Side-chain replacements in a nanobody modelled against CheD

The starting design is a 122-residue nanobody, modelled against the probable chemoreceptor glutamine deamidase CheD from Methanocella.

Target sequence: MGDIAVARNAGILTIIGLGSCVGVALYYPKGRIGGLAHIMLPDSSRSRPGTVMEKYADVGLPTMVDRMKKLGADPIGMTARLVGGASMFKGPAGNGTGVFNIGESNVAACRNCLKAQKIRIAGEEVLGNKGRTMRFDLATGKIVVRYVDGVTLEL

Starting nanobody: QVQLQESGGGSVQPGGSLTLSCAASGYTSGIRQMGWFRQAPGKENEGVAAIVVELGWPTYADSVKGRFTISRDNAKDTVYLRMNSLKPEDTAIYYCASLGYDPRTLLYYNYWGQGTQVTVSS

This is the structural model for those sequences.
Amino acid sequence: MGDIAVARNAGILTIIGLGSCVGVALYYPKGRIGGLAHIMLPDSSRSRPGTVMEKYADVGLPTMVDRMKKLGADPIGMTARLVGGASMFKGPAGNGTGVFNIGESNVAACRNCLKAQKIRIAGEEVLGNKGRTMRFDLATGKIVVRYVDGVTLEL
Amino acid sequence: QVQLQESGGGSVQPGGSLTLSCAASGYTSGIRQMGWFRQAPGKENEGVAAIVVELGWPTYADSVKGRFTISRDNAKDTVYLRMNSLKPEDTAIYYCASLGYDPRTLLYYNYWGQGTQVTVSS
């Protein structure tokens, strides 16, 4: 799966190894239309020519919404779930020292983009200091989060 | 295994410039971020600058914004810290650091260089 996947009716969308990146799942239950975006950076303002723009929250999330609209989804009827945004670097000042810790900025940017799209956030498993895997089942709308130690939860 | 080799440290007068480099070797394909910390005598370590390797996304501490520039050559596993308008308070040991991810183990890892001294004095 690339940076954004959108589909309807059935399928499992997965992001493995979420650290500071944020997985954003959108689901429109009326048509069983779903999307999963892997957001790596909060905004495109410092982007370089030739980069994959969909990895930025401010580009990737609107792009995913637009693709879901093309399949018949309405943003008012969508809900969002966010996973990731952890601080994975254990710097000398303790918890993931600012210049290496983009996880908080990614979560904030994703929340802001979803608010601007008027899409309700129905659940989050974000921040902290542990890596996660995110599995999104389009047939049911269910999301399972798995930690490296085997602990799982439904979001 | 990742190895980080720093170079470019030295002594300069206030207002001077230095460029540090950090070459990564070993299992570099998993490196997601590289950057610099510094430790001045009697102070805690301070993050200085970091860059997201794939997209070239830089971050800076407030204390160095506008004076320092972090960059990476896309073809190399080397990052640079260009330090301009140096002040005595920039005197420190500068350490290169990396954050990587190994998809085989599903674990994140950190590596540190041995440090290079930067001294700014009249």

Residues are numbered sequentially along each chain, not by an antibody scheme. All structures and effects on binding here come from computation, not experiment.

The nanobody sits mostly on target loops. Its CDR2 residues Leu55 and Trp57 lie against target Leu41, while Glu54 forms a salt bridge with target Lys55. Framework Phe37 and Trp112 join CDR3 around target Phe89, and Gln33 in CDR1 meets target Phe100. Each mutant is compared with the reference, the best design so far, and replacements always refer to the nanobody.

Would Tyr108→Asn be expected to raise or lower binding? Lower it, most likely. This CDR3 tyrosine rests against target Gly19 and Met88 and hydrogen-bonds to the backbone of target Gly17 and Gly19. Asparagine gives all that up and touches target Lys90 instead. A small polar side chain probably cannot cover the surface that the ring does.

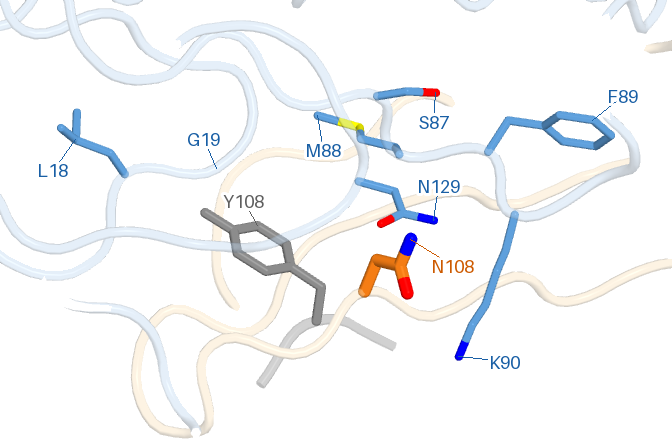
Tyr108→Asn near target Gly19, Met88 and Lys90, with the old side chain gray, the new one orange and target residues blue. Dashes in these pictures mark polar contacts in a single prediction; the description keeps to bonds found in a majority of the models.

What verdict do Ser98→Arg and Leu107→Tyr receive together? Very unfavourable; predicted binding drops sharply. These CDR3 residues only graze the target, at its Phe89 and Val148 respectively, and neither larger replacement finds a lasting contact. Such small changes in contact do not explain so large a loss.

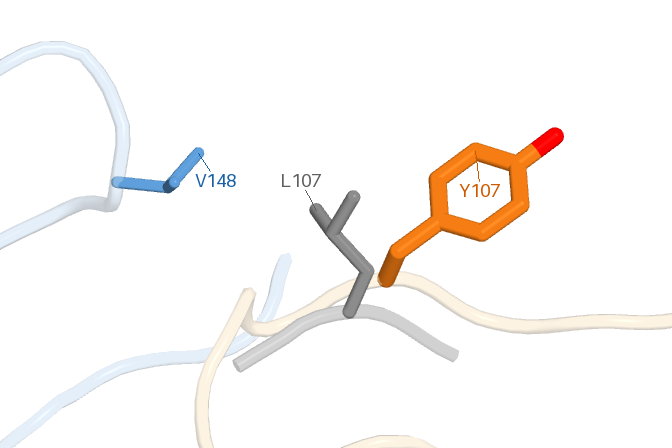
Leu107→Tyr beside target Val148.

What happens to affinity when Leu99→Asp and Asn110→Asp are introduced? Computed affinity falls steeply, and the mutant cannot be placed reliably on the target. In the reference, both CDR3 residues touch target Phe89; Leu99 also meets target Met88, and Asn110 hydrogen-bonds to the backbone of target Lys90. Burying negative charge against this greasy patch is probably costly, though either replacement could be responsible.

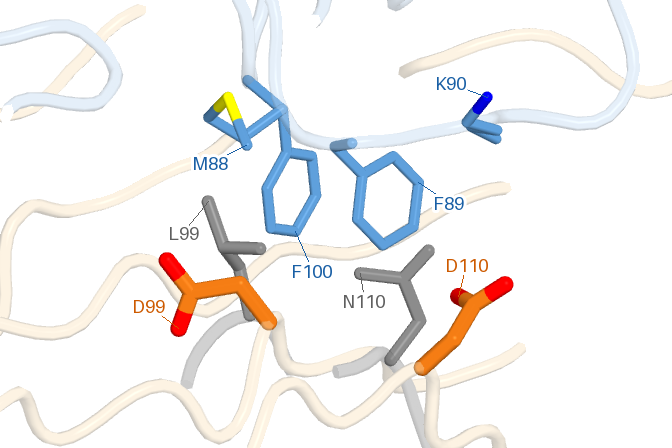
Leu99→Asp and Asn110→Asp, laid onto the earlier design's pose, with target Met88, Phe89, Lys90 and Phe100.

Is binding enhanced by Gly35→Ser with Ser98→Gln? No, it is predicted to be greatly diminished, and the binding arrangement is uncertain. Gly35 in CDR1 brushes target Phe100, and Ser98 brushes target Phe89. Both replacements add bulk where there may be little room, but no dependable model shows this.

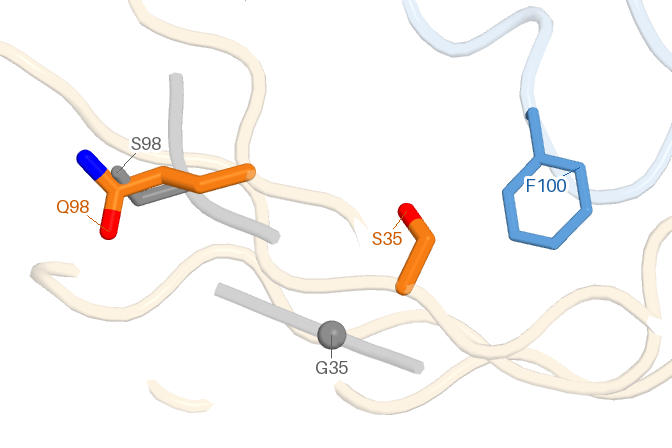
Gly35→Ser and Ser98→Gln with target Phe100.

Is Tyr108→Trp likely to raise or lower binding? Raise it, by the prediction. Tryptophan keeps the contacts with target Gly19 and Met88 while losing both of tyrosine's backbone hydrogen bonds. Taken with the asparagine result, this suggests that a broad aromatic face matters more here than those bonds. Glycine has no side chain, so a flat ring can lie close to its backbone. This mutant becomes the reference.

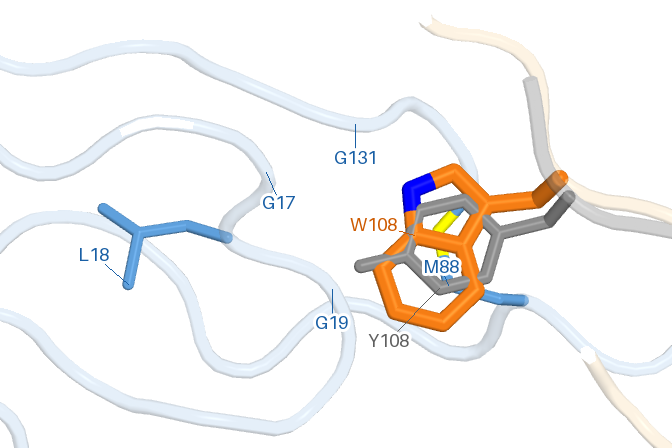
Tyr108→Trp among target Gly17, Leu18, Gly19 and Met88.

How should Leu55→Tyr with Ala97→Gln be judged? As strongly unfavourable for modelled binding. Tyrosine meets the same target residues as leucine: Met40, Leu41 and Lys55. Ala97 in CDR3 sits against target Phe89 and Phe100, whereas glutamine only skims the first. The nanobody shifts and Glu54 loses its salt bridge. A longer, polar side chain may fit poorly beside the two rings, although the tyrosine cannot be cleared of blame.

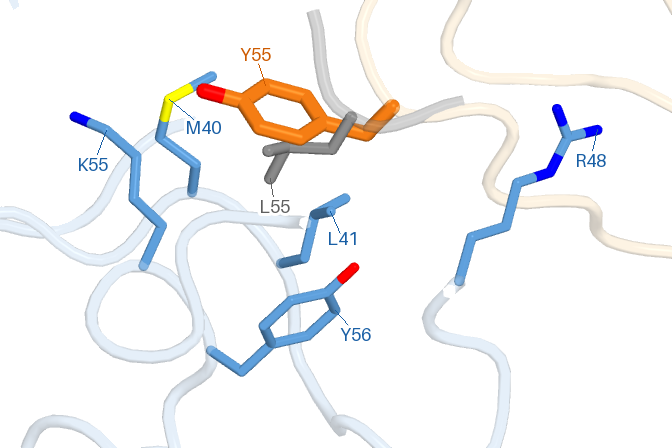
Leu55→Tyr near target Met40, Leu41 and Lys55.

How does affinity respond to Gln33→Leu plus Ala50→Val? It is predicted to fall a long way. Gln33 touches target Phe100 and hydrogen-bonds to its backbone; leucine cannot make that side-chain bond and contacts target Phe89 instead. At CDR2 position 50, valine keeps target Phe100 but trades target Val99 for Phe89. The lost bond or crowding could contribute, and extra hydrophobicity is evidently not enough.

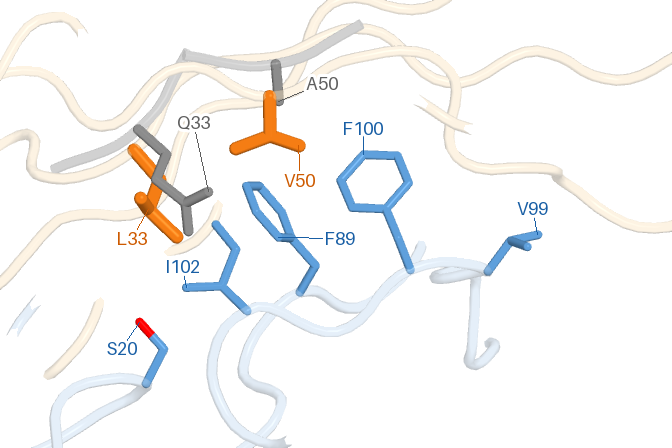
Gln33→Leu and Ala50→Val near target Phe89, Val99 and Phe100.

Does Gln33→Glu with Asn110→Ser enhance binding? No, computed binding is much diminished. Glutamate still touches target Phe100 but has no amide to donate a hydrogen bond, and it brings charge next to a nonpolar ring. Serine keeps the bond to the backbone of target Lys90 but loses target Phe89. The nanobody's Pro58 also loses its backbone bond to target Arg46. The share of each replacement is unknown.

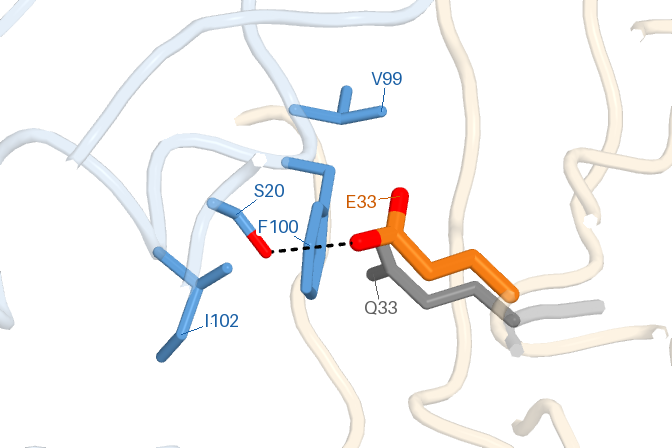
Gln33→Glu near target Ser20, Val99, Phe100 and Ile102.

Should Glu54→Gln with Tyr101→Asp raise or lower binding? Lower it considerably, the model suggests. Neutral glutamine gives up the salt bridge to target Lys55, and its backbone bonds to target Arg48. In CDR3, Tyr101 lies against target Gly17, while aspartate is only marginally in contact with target Gly19 and Ser20. Removing one charge and adding another could each carry a cost.

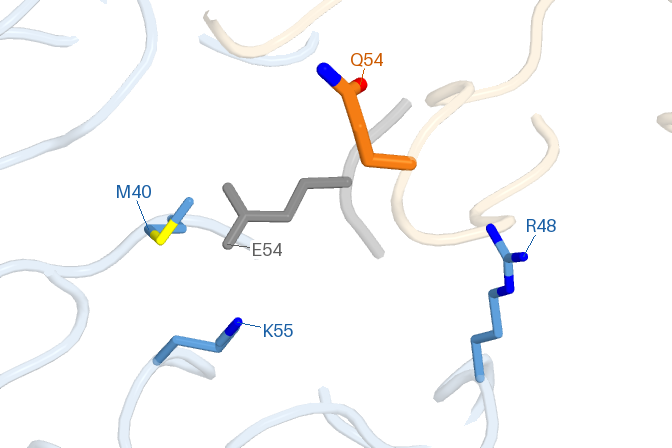
Glu54→Gln near target Met40, Arg48 and Lys55.

What is the verdict on Leu55→Phe with Trp57→Tyr? Favourable; predicted binding goes up. Phenylalanine keeps leucine's contacts with target Met40, Leu41 and Lys55 and adds target Thr51 and Tyr56. Tyrosine keeps tryptophan's contacts with target Leu41, Pro42 and Arg46, adds target Tyr56 and Ile102, and hydrogen-bonds to that arginine. The two rings seem to fill this surface better, outweighing the loss of Glu54's salt bridge. The credit belongs to the pair, and both are carried into the reference.

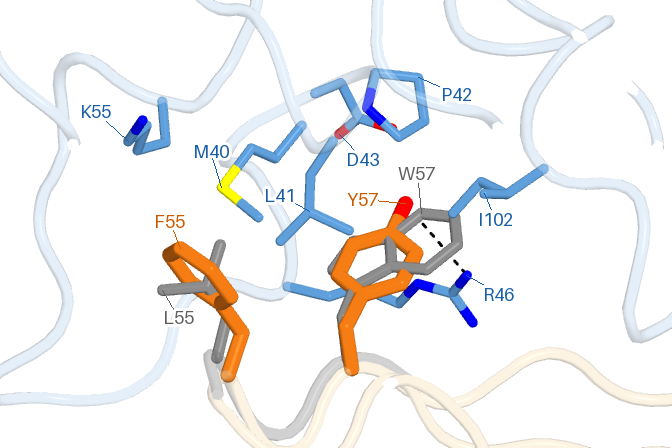
Leu55→Phe and Trp57→Tyr near target Met40, Leu41, Pro42, Arg46, Lys55 and Ile102.

What becomes of affinity with Tyr57→Leu and Asn110→Phe? Modelled affinity drops heavily. Of tyrosine's partners, leucine retains only target Arg46, without the hydrogen bond. Phenylalanine touches target Phe89 and Pro92 but loses asparagine's bond to the backbone of target Lys90. The nanobody shifts, and its Phe37 leaves target Phe89 and Phe100, so the disruption reaches beyond the replaced residues.

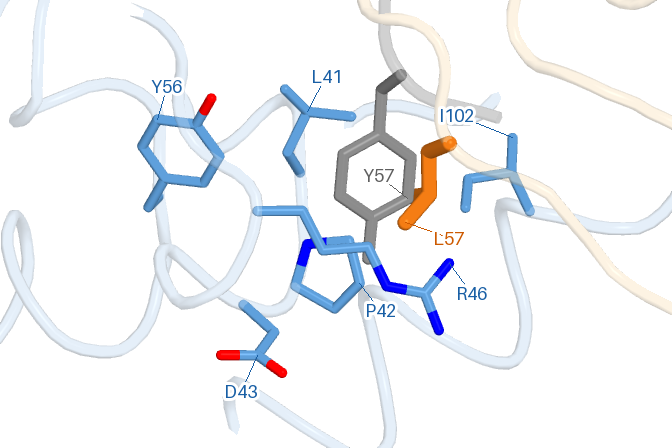
Tyr57→Leu near target Leu41, Pro42, Arg46, Tyr56 and Ile102.

Is binding improved by Phe55→Ile with Pro58→Gly? No, it is expected to be far weaker. Isoleucine holds target Leu41 and Lys55 but lets go of target Met40, Thr51 and Tyr56. Glycine preserves the backbone bond to target Arg46, though it may loosen CDR2, which proline helps to stiffen. Glu54 regains its salt bridge, which apparently cannot make up for these changes.

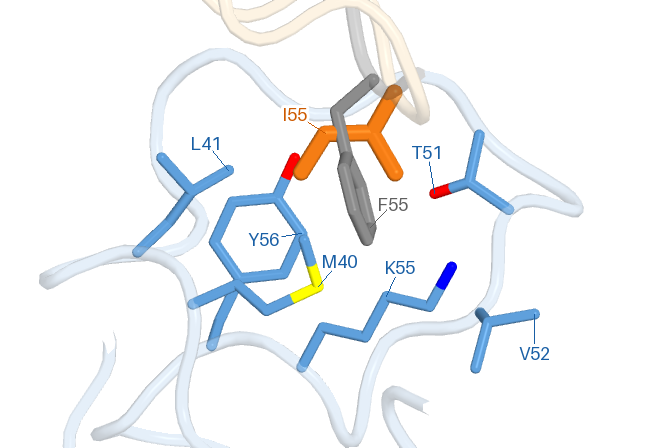
Phe55→Ile near target Met40, Leu41, Thr51, Lys55 and Tyr56.

Would Thr59→Tyr with Gly100→Val be expected to raise or lower binding? Raise it, most likely. Threonine in CDR2 touches target Val99, whereas tyrosine reaches target Phe100 and Ile102, nonpolar partners well suited to a ring. The nanobody's Gln33 leaves target Phe100, hydrogen bond included, and meets target Phe89. CDR3 position 100 makes no persistent contact as either glycine or valine. Tyrosine offers the more visible explanation, but valine might help by restraining the loop. Both join the reference.

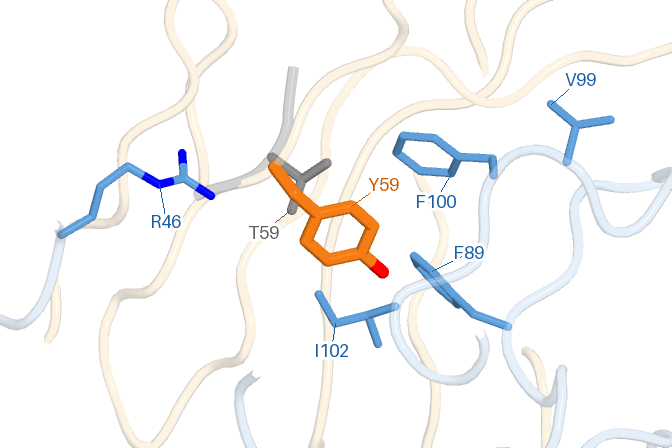
Thr59→Tyr near target Phe89, Val99, Phe100 and Ile102.

What verdict fits Val52→Ile with Leu99→Ala? Markedly unfavourable; computed binding goes well down. Valine in CDR2 touches target Leu41, while isoleucine meets target Ile102 instead. Alanine still reaches target Met88 and Phe89, but with much less nonpolar surface than leucine. The nanobody shifts, which suggests that size matters at one or both sites even when the chemistry stays hydrophobic.

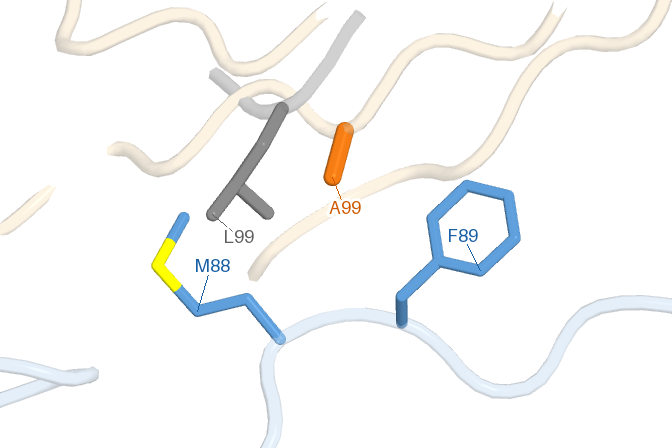
Leu99→Ala beside target Met88 and Phe89.

Where does affinity go with Tyr57→Ser and Leu99→Thr? Far down, in the prediction. Tyrosine covers target Leu41, Pro42 and Tyr56, whereas serine scarcely reaches the leucine. Threonine keeps target Met88 but loses Phe89. Both replacements are smaller and more polar, and they probably leave two hydrophobic patches poorly covered.

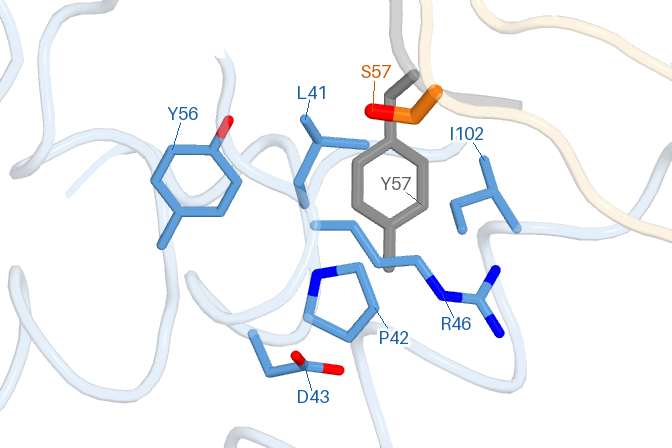
Tyr57→Ser near target Leu41, Pro42 and Tyr56.

Does Tyr101→Met enhance binding? No, predicted binding is essentially unaltered, and the reference stays. Methionine loses tyrosine's contact with target Gly17 and settles on no other partner. That contact therefore seems to contribute little, although this does not show that the aspartate tried earlier is harmless.

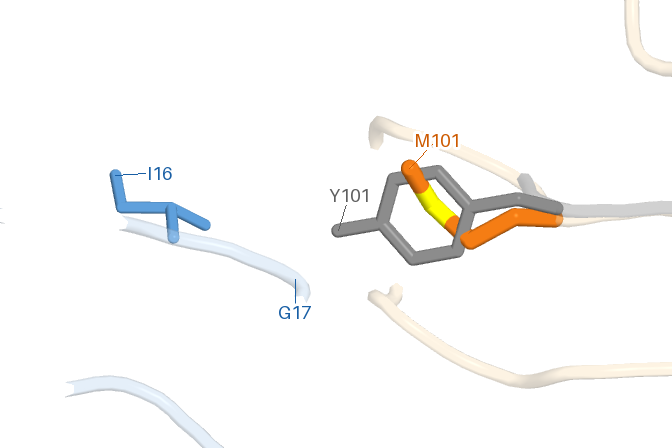
Tyr101→Met near target Ile16 and Gly17.

The best design overall carries Leu55→Phe, Trp57→Tyr, Thr59→Tyr, Gly100→Val and Tyr108→Trp. It is predicted to bind far better than the start, with a confidently modelled interface that includes the salt bridge from Glu54 to target Lys55.

Final nanobody: QVQLQESGGGSVQPGGSLTLSCAASGYTSGIRQMGWFRQAPGKENEGVAAIVVEFGYPYYADSVKGRFTISRDNAKDTVYLRMNSLKPEDTAIYYCASLVYDPRTLLWYNYWGQGTQVTVSS

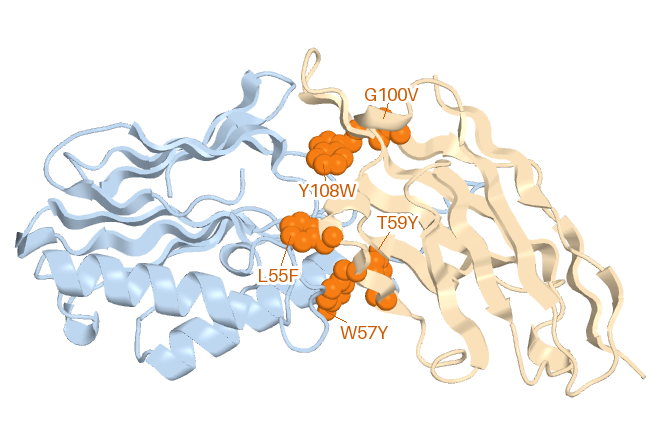
The whole final complex, with the target pale blue, the nanobody pale orange and side chains that differ from the start as orange spheres.

What does this target want from a binder? The predictions favour aromatic rings laid over its loops. In the nanobody, that means Phe55 and Tyr57 around target Leu41 and Tyr56, Tyr59 against target Phe100 and Ile102, and Trp108 over target Gly19 and Met88. Only the tryptophan's benefit is seen in isolation, and Val100 accompanies Tyr59 without a clear role of its own.

Around target Phe89, the predictions favour keeping the nanobody's Phe37 and Leu99, with small Ala50 and Ala97 alongside. Its Val52 supports the contact with target Leu41. Polar contacts border these patches: the nanobody's Gln33 bonds to target Ser20, Pro58 through its backbone to target Arg46, and Asn110 and Trp112 to the backbone around target Lys90. Individual polar bonds can be traded away, since every gain comes with the loss of at least one, and nanobody position 101 tolerates methionine.

The predictions disfavour a small polar residue at nanobody position 108. On the weaker evidence of paired replacements, they also argue against losing the rings at 55 and 57, shrinking Leu99, enlarging the small residues at 35, 50, 97 and 98, and putting negative charge beside target Phe89 or Phe100.